Our target was a helix-turn-helix transcriptional regulator from Eubacteriales, possibly just one domain of it: MKSIKILRMERNLKQTDLAEKLGISQGAVSYWESDGAFPPSRFLPKLASIFGCTIDELFEGESLHETGA

We began with this antibody Fv: VH: QVQLVQSGAEVKKPGASVKVSCKASGYTFTIYNTNWVRQAPGQGLEWMGLIYPNDGKTNYAQKLQGRVTMTTDTSTSTAYMELRSLRSDDTAVYYCARRGGPINFHYWGQGTLVTVSS VL: DIQMTQSPSSLSASVGDRVTITCKASQNTIFANGWYQQKPGKAPKRLIYSRKKLSSGVPSRFSGSGSGTEFTLTISNLQPEDFATYYCQQGSSGQYTFGQGTKLEIK

Computed backbone of the complex, before any changes:
């Protein structure tokens, strides 16, 4: 999920900083940031909260208002 | 309907500072970051930085680090960009933009012309 | 920092033509590519996001494609209202970069 890396870096967080906030290893953060990987769904609300965004924004960042899809 | 309404044009002398405002409506201001993008006359778009209204965290373009400050007032849903130590090459139209996803800019303000001349 | 090299810097075409604008990024950021249209005196308008998704209200004659470090915007059946400057955009490492722009003039 490449959006995790993008949003983490926008906030000037190291992978270790994000891992600490989530209570996981840095290796797990690194894996989640890779293409085609996804965090367990239970982490999505906390990721959205940390990044100050919606869960939908973690998935390519489209708002519900702009989509007919 | 998402709207971003910016403050009016300004004329400044070199060495002064300018603070441009961007009032947001039609969305929850604290959910989305606000970006600032400028465009010198006849030139391309230049990203300046962003701010997260929920906690005030910022990320500035490296070439502007030390000269720019971005702030918000969540009670008025207003973002601010202050550029200090103005030079003639800071003459530009300054835009605020709300992202539509991690790094794309869907909604734009109308722009604010800042002219820096002696 | 990501460098965005956009080509051509300008082009002239006739109504009904098919035109292609190319953007090359210094790093692979396929997820984050976007395209913007700007008319004189107006704010930029988002055309394409996530490489190929059209913004609401954008005609289907606009299409985005690309992979790796090379991205294209294609305009088919060019219309008089399509004369504008076009910018590609990409971000990585918490920094955002626009291409230098392509001015499209309709003959």
């Amino acid at each position: 999920m490449k959006s995790i890396k993008i949003l983490r870096m926008e906030r000037n967080l190291k992978q270790t900083d994000l891992a600490e906030k989530l209570g996981i290893s840095q290796g797990a953060v690194s894996y989640w940031e890779s293409d085609g990987a996804f965090p367990p769904s239970r982490f999505l609300p906390k990721l959205a909260s940390i990044f100050g965004c919606t869960i939908d924004e973690l998935f390519e960042g489209e708002s519900l208002h702009e989509t007919g899809a | 309907q998402v709207q971003l309404v910016q403050s009016g044009a300004e004329v400044k002398k070199p060495g002064a500072s300018v603070k441009v405002s961007c009032k947001a409506s039609g969305y929850t201001f604290t959910i989305y970051n606000t970006n600032w993008v400028r465009q010198a006359p006849g030139q391309g778009l230049e990203w300046m930085g962003l701010i997260y209204p929920n906690d005030g965290k910022t990320n500035y373009a490296q070439k502007l680090q030390g000269r720019v400050t971005m702030t918000t007032d969540t009670s008025t849903s207003t973002a601010y960009m202050e550029l200090r130590s103005l030079r003639s090459d800071d003459t530009a139209v300054y835009y605020c933009a709300r992202r539509g996803g991690p790094i794309n800019f869907h909604y734009w303000g109308q722009g604010t012309l800042v002219t820096v001349s002696s | 920092d990501i460098q965005m090299t956009q080509s051509p810097s300008s082009l002239s075409a006739s109504v009904g033509d098919r035109v292609t604008i190319t953007c090359k990024a210094s790093q692979n950021t396929i997820f984050a590519n976007g395209w913007y249209q700007q008319k004189p005196g107006k704010a930029p308008k988002r055309l394409i996001y996530s490489r190929k998704k059209l913004s609401s209200g954008v005609p289907s004659r606009f299409s985005g494609s690309g992979s790796g470090t090379e991205f294209t915007l294609t305009i088919s059946n060019l219309q008089p209202e399509d004369f504008a400057t076009y910018y590609c955009q990409q971000g990585s490492s918490g920094q955002y970069t626009f291409g230098q722009g392509t001015k499209l003039e309709i003959k």

The site took in target residues K2, S3, I6, L7, M9, E10, R11, F51 and E57 on helices, and N12, G52, C53, E60 and G61 in loops. I will mark antibody residues as heavy or light, so any unmarked residue is the target's. Numbering runs sequentially along each chain. Every structure and outcome here was computed, and none came from an experiment.

Each mutant was made from the best design so far, which I will call the parent, and compared with it. The starting antibody had no reliably predicted position on the target.

Following I to D at heavy position 31, the target was predicted to be bound better than by the parent. The new aspartate, in CDR-H1, lightly brushed G52, C53, T54 and E57. A small polar group may have suited this edge better than a hydrophobic one, though such faint contacts hardly explained the gain. This mutant became the parent.

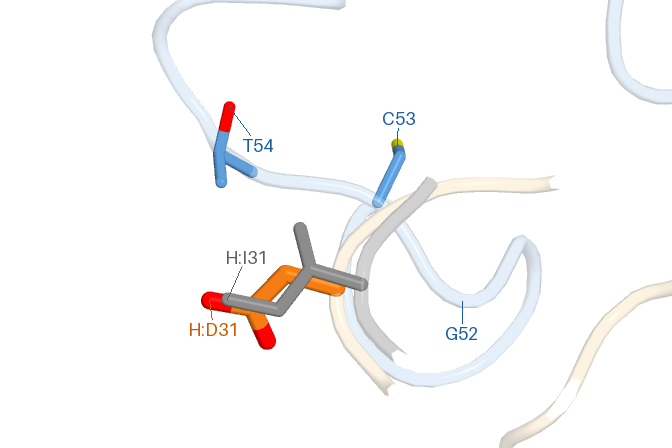
I to D at heavy position 31 beside G52, C53 and T54, with the old side chain in gray, the new one in orange and target residues in blue. Here and below, any dashes link polar atoms that lie close in one sampled model; the text goes by what most predictions agree on, which may be fewer bonds.

Between the parent and a mutant with K to F at heavy position 57, the better predicted binder was the parent. The lysine, in CDR-H2, had only grazed R11, yet with phenylalanine the antibody could not be placed reliably. That marginal contact did not account for the loss, and the lysine stayed.

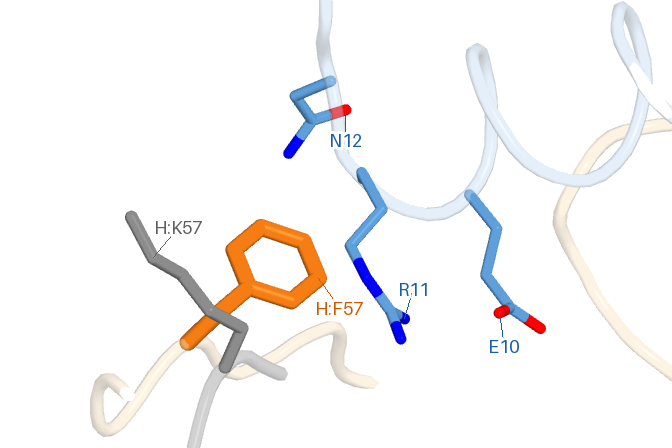
K to F at heavy position 57, with target E10, R11 and N12.

With Y to F at heavy position 52 and I to F at heavy position 103, the modelled interface was likely better than the parent's. In CDR-H2, heavy Y52 had hydrogen-bonded to E10 and rested against E10, R11 and F51. Phenylalanine, lacking the hydroxyl, kept only the packing with E10 and R11. In CDR-H3, heavy I103 had met just I6, whereas the new ring lay across S3, I6 and L7.

Elsewhere, heavy R99 gained a hydrogen bond to the G52 backbone, heavy P102 met E57, and light K53 formed a salt bridge with E60. Wider coverage of a hydrophobic helix face was a plausible explanation, but neither substitution was tested alone. Both were carried forward.

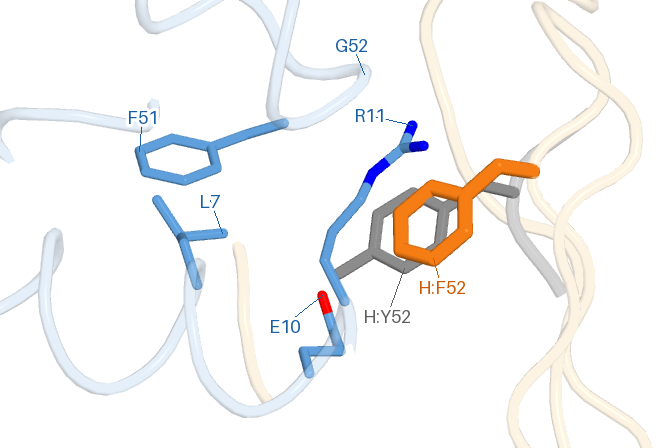
Y to F at heavy position 52, among target L7, E10, R11, F51 and G52.

F to W at heavy position 103 seemed to hurt predicted binding. The larger ring kept I6 but exchanged S3 and L7 for E60 and G61. Heavy P102 picked up L7, while light I30 lost I6. Tryptophan may have been too bulky to sit as phenylalanine did, and the parent was retained.

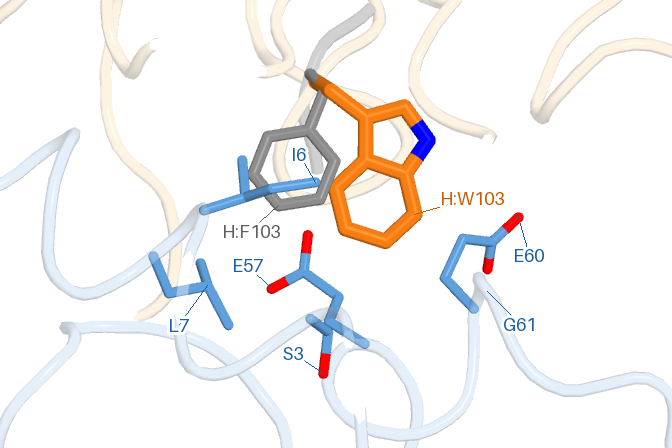
F to W at heavy position 103, with target S3, I6, L7, E57, E60 and G61.

For R to P at heavy position 99, the computed strength of binding shrank sharply. This CDR-H3 arginine had hydrogen-bonded to the G52 backbone, leaned on C53 and formed a salt bridge with E57. The mutant had no dependable binding geometry. Proline lacks both the charge and the hydrogen-bond donors, and it may also have distorted the loop. The arginine stayed.

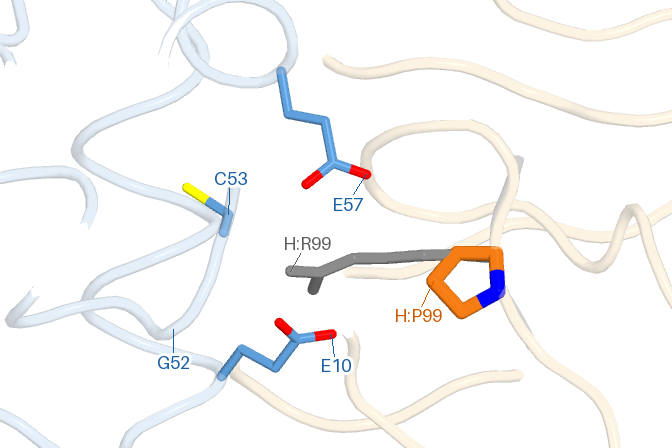
R to P at heavy position 99, with the mutant laid onto the parent's pose beside target E10, G52, C53 and E57.

In the mutant with F to S at heavy position 103 and G to K at light position 91, predicted recognition of the target was far poorer. Heavy F103 had covered S3, I6 and L7, and light G91, in CDR-L3, had just reached I6. Now no convincing complex emerged. Removing a ring or adding a charge near hydrophobic I6 could each have been responsible, and neither substitution was kept.

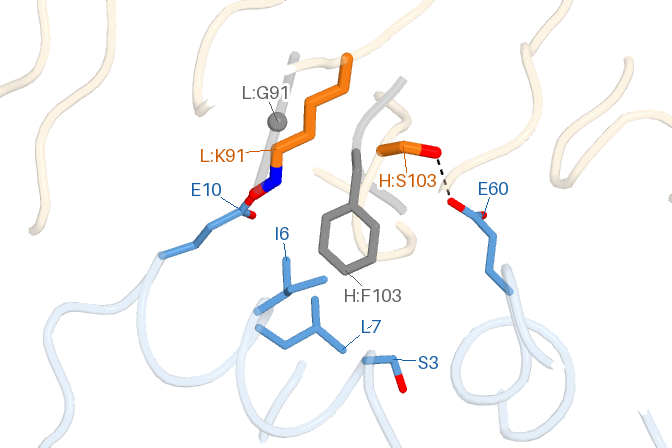
F to S at heavy position 103 and G to K at light position 91, with target S3, I6, L7, E10 and E60.

After G to L at light position 91, the target was expected to be bound better than by the parent. Where glycine had scarcely touched I6, leucine nestled against both I6 and E10, probably filling unused space with nonpolar surface.

The surrounding contacts changed too. Heavy R99 gave up its salt bridge with E57, met E10 and hydrogen-bonded to the F51 backbone. Heavy N59 reached N12, while heavy F52 left E10 and light I30 left K2. The leucine joined the parent.

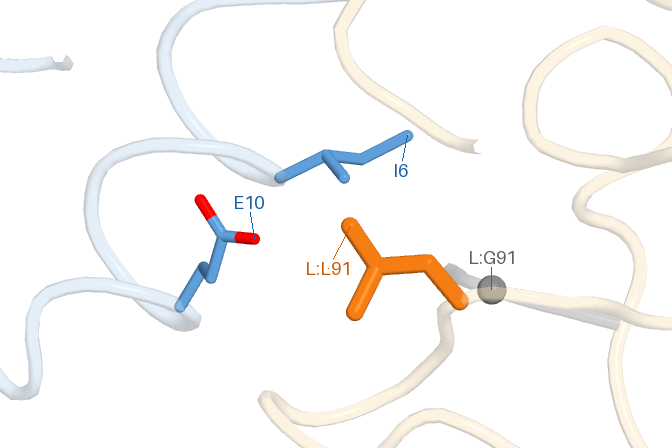
G to L at light position 91, beside target I6 and E10.

Of the parent and a mutant with P to G at heavy position 102, neither was clearly the better predicted binder. The CDR-H3 proline had lain against L7, C53, E57 and E60, whereas glycine only skimmed the two glutamates. Heavy R99 returned to E57, losing its E10 packing and its bond to F51, and light A32 lost I6. The restored salt bridge may have offset those losses. With no clear gain, proline remained.

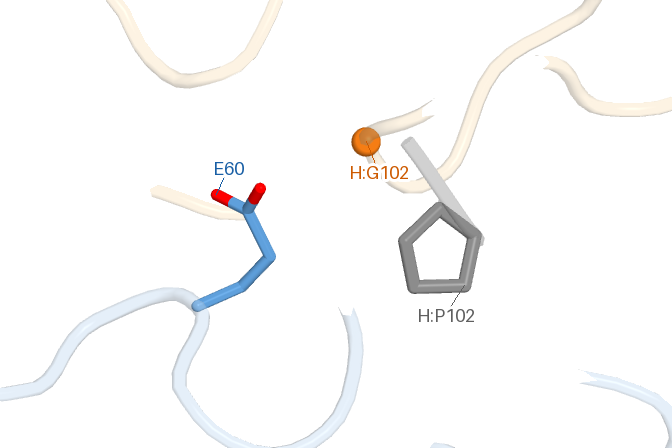
P to G at heavy position 102 near target E60, with the parent laid onto the mutant's pose.

With T to S at heavy position 58, the modelled interface was likely about equal to the parent's. Both side chains, in CDR-H2, made only glancing contact with N12, so the missing methyl group presumably had little to do. The parent was unchanged.

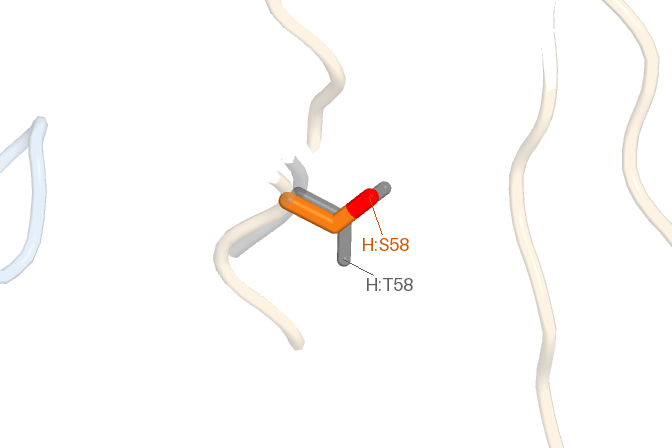
T to S at heavy position 58, with no target residue close enough to draw.

N to Y at heavy position 54, together with F to Y at light position 31, seemed to hurt predicted binding badly. Heavy N54, in CDR-H2, had hydrogen-bonded to R11, but its replacement found no lasting partner. In CDR-L1, light Y31 kept the phenylalanine's contacts with K2, I6 and G61 and added E60. Heavy R99 lost its E10 packing, and the backbone of heavy G101 lost a hydrogen bond to E57. The broken bond to R11 was a natural suspect, although the two effects could not be separated. Both substitutions were dropped.

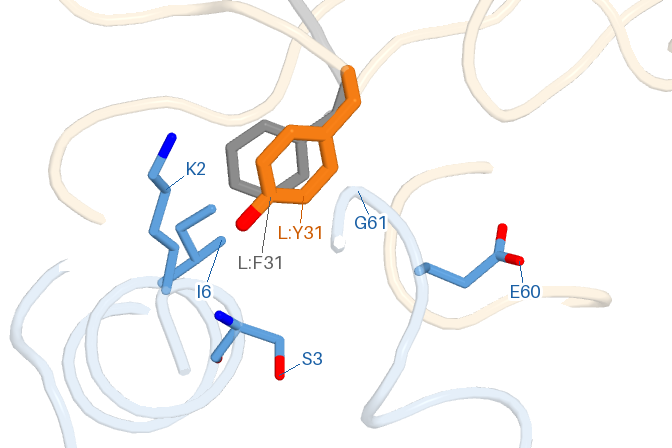
F to Y at light position 31, with target K2, S3, I6, E60 and G61.

For Y to T at heavy position 32, the predicted strength of binding grew. The CDR-H1 tyrosine had loosely touched G52, C53, T54 and E57, and threonine brushed only G52. No new contact explained the gain, though perhaps a large ring had been awkward at this rim. This mutant became the parent.

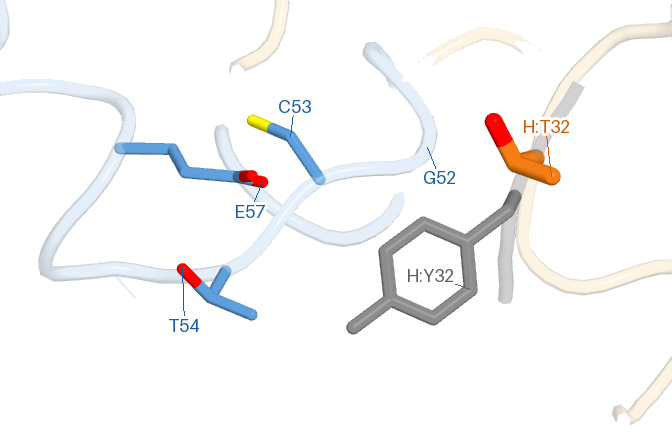
Y to T at heavy position 32, beside target G52, C53, T54 and E57.

In the mutant with R to F at heavy position 99, computed recognition was far poorer. In this parent, the arginine lay against E10, formed a salt bridge with it, and hydrogen-bonded to the backbones of F51 and G52. With phenylalanine, the antibody's placement became uncertain. As with proline, the polar bonds could no longer form, and bulk was apparently no substitute. Arginine was retained.

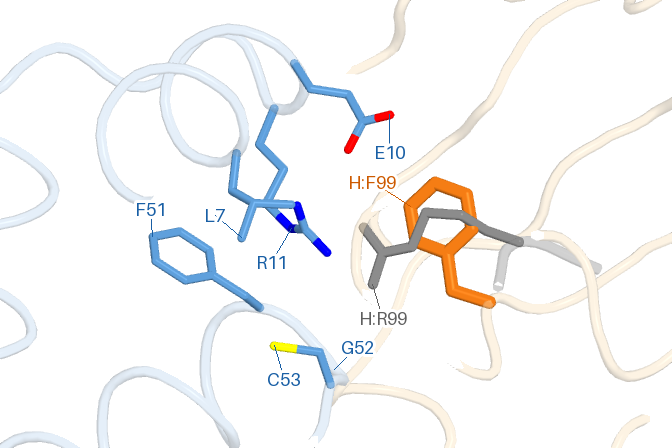
R to F at heavy position 99, among target L7, E10, R11, F51, G52 and C53.

Following F to E at heavy position 52, the target was predicted to be bound far worse than by the parent. Glutamate still lay against R11 and even added a salt bridge to it. However, heavy N54 lost its hydrogen bond to R11, and heavy F103 lost E60. Heavy D55 already paired with R11, so a second acid may have crowded like charges together and been costly to strip of water. Phenylalanine stayed.

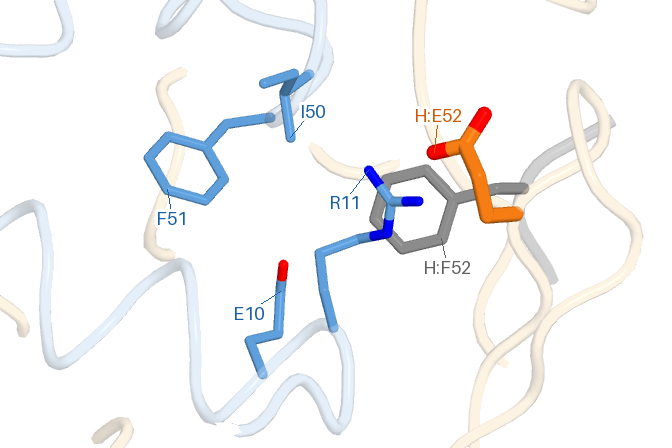
F to E at heavy position 52, with target E10, R11, I50 and F51.

Between the parent and a mutant with F to I at heavy position 52 and S to D at light position 50, the parent was the better predicted binder. Isoleucine preserved contact with R11. In CDR-L2, the serine's hydrogen bond to E60 gave way to an aspartate that packed and formed a salt bridge with K2.

The antibody also shifted on the target. Heavy D31 met T54, heavy N54 met G52, and heavy N59 hydrogen-bonded to N12. But heavy N54 lost its bond to R11, and heavy R99 lost its bonds to the F51 and G52 backbones. Those losses may have outweighed the gains, whichever substitution drove the shift. Neither was adopted.

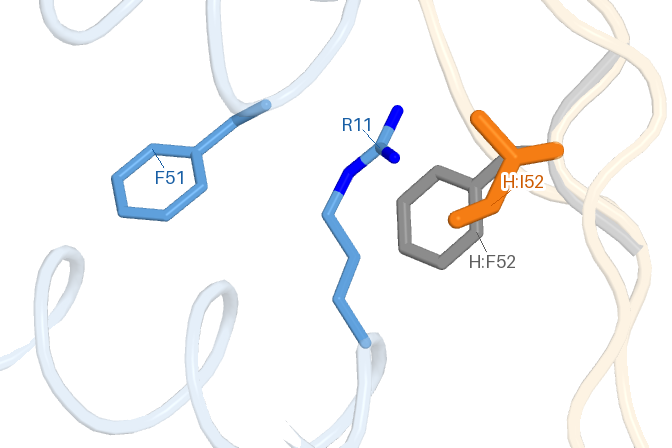
F to I at heavy position 52 near target R11 and F51, with the parent laid onto the mutant's pose.

With D to T at heavy position 55 and S to A at light position 50, the modelled interface was likely far worse than the parent's. Heavy D55, in CDR-H2, had formed a salt bridge with R11, and light S50 had hydrogen-bonded to E60. Without that charge and that hydroxyl, no trustworthy arrangement was found. Either loss could have mattered, and the parent stood.

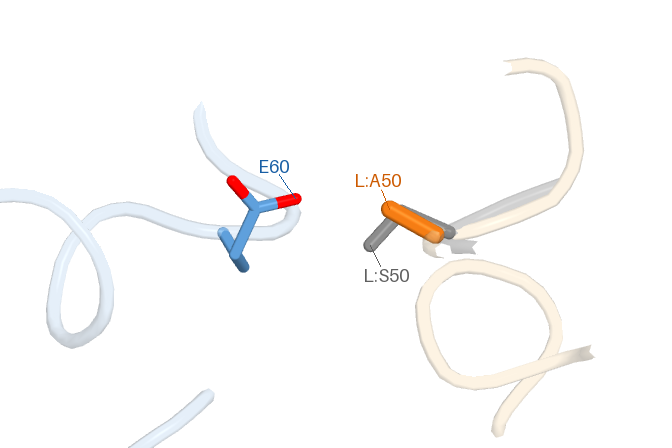
S to A at light position 50 near target E60, with the mutant laid onto the parent's pose.

F to D at heavy position 103, combined with S to K at light position 93, appeared to harm predicted binding severely. The ring had covered S3, I6, L7 and E60, while aspartate held no consistent contact. In CDR-L3, the serine had grazed M9, and lysine grazed M9 and N12.

Heavy D31 gained T54, heavy F52 gained E10, and heavy R99 traded its F51 bond for a salt bridge with E57. Heavy P102 lost E57, and light F31 lost K2. A short acid was probably ill suited to the hydrophobic patch, though the lysine could not be cleared of blame. Both were discarded.

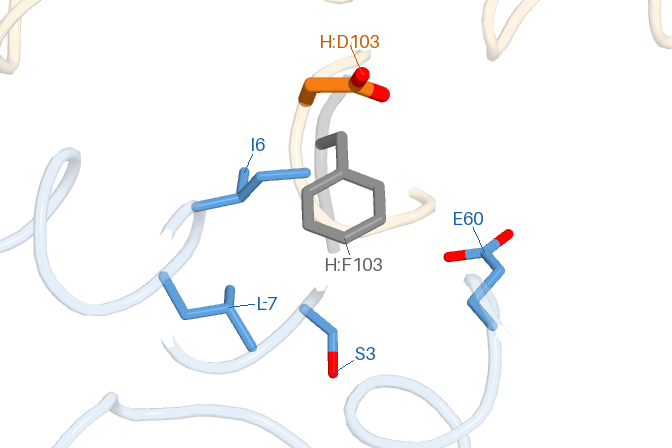
F to D at heavy position 103, with target S3, I6, L7 and E60.

The best design overall therefore carried heavy D31, heavy T32, heavy F52, heavy F103 and light L91. It had a confidently modelled interface and was predicted to bind far better than the starting antibody.

Its sequence was: VH: QVQLVQSGAEVKKPGASVKVSCKASGYTFTDTNTNWVRQAPGQGLEWMGLIFPNDGKTNYAQKLQGRVTMTTDTSTSTAYMELRSLRSDDTAVYYCARRGGPFNFHYWGQGTLVTVSS VL: DIQMTQSPSSLSASVGDRVTITCKASQNTIFANGWYQQKPGKAPKRLIYSRKKLSSGVPSRFSGSGSGTEFTLTISNLQPEDFATYYCQQLSSGQYTFGQGTKLEIK

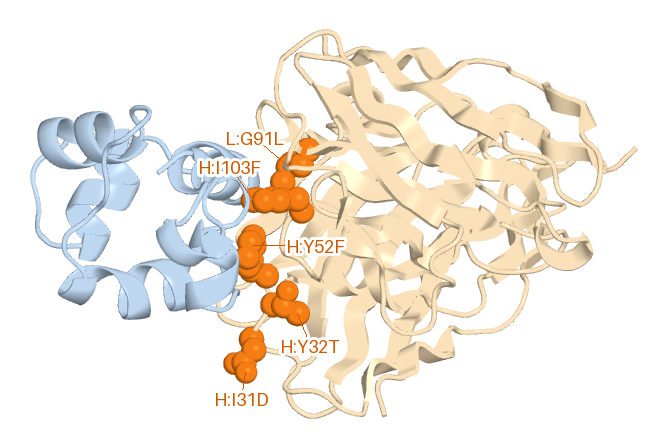
The whole final complex, with the target in pale blue, the antibody in pale orange and side chains that differ from the start as orange spheres.

So what did this target want from a binder? Around I6 and L7, the predictions favored well-fitted hydrophobic side chains: phenylalanine at heavy 103 and leucine at light 91, accompanied by light F31 and light A32. They favored arginine at heavy 99, linking E10 to the backbones of F51 and G52, while heavy N33 and light Y96 also hydrogen-bonded to E10. At R11, the preferred combination was a ring at heavy 52, a small hydrogen-bonding residue at heavy 54 and an acid at heavy 55. E60 was met by light S50 and light K53, and the rim near G52 suited small polar residues at heavy 31 and heavy 32.

The predictions tolerated serine at heavy 58 and glycine at heavy 102. They argued against replacing heavy R99, enlarging heavy F103 to tryptophan, or placing phenylalanine at heavy 57. Small polar residues at heavy 103 also fared badly, although they appeared only in double mutants. And they warned against trusting a new salt bridge, such as the one from glutamate at heavy 52, when it came at the expense of existing hydrogen bonds.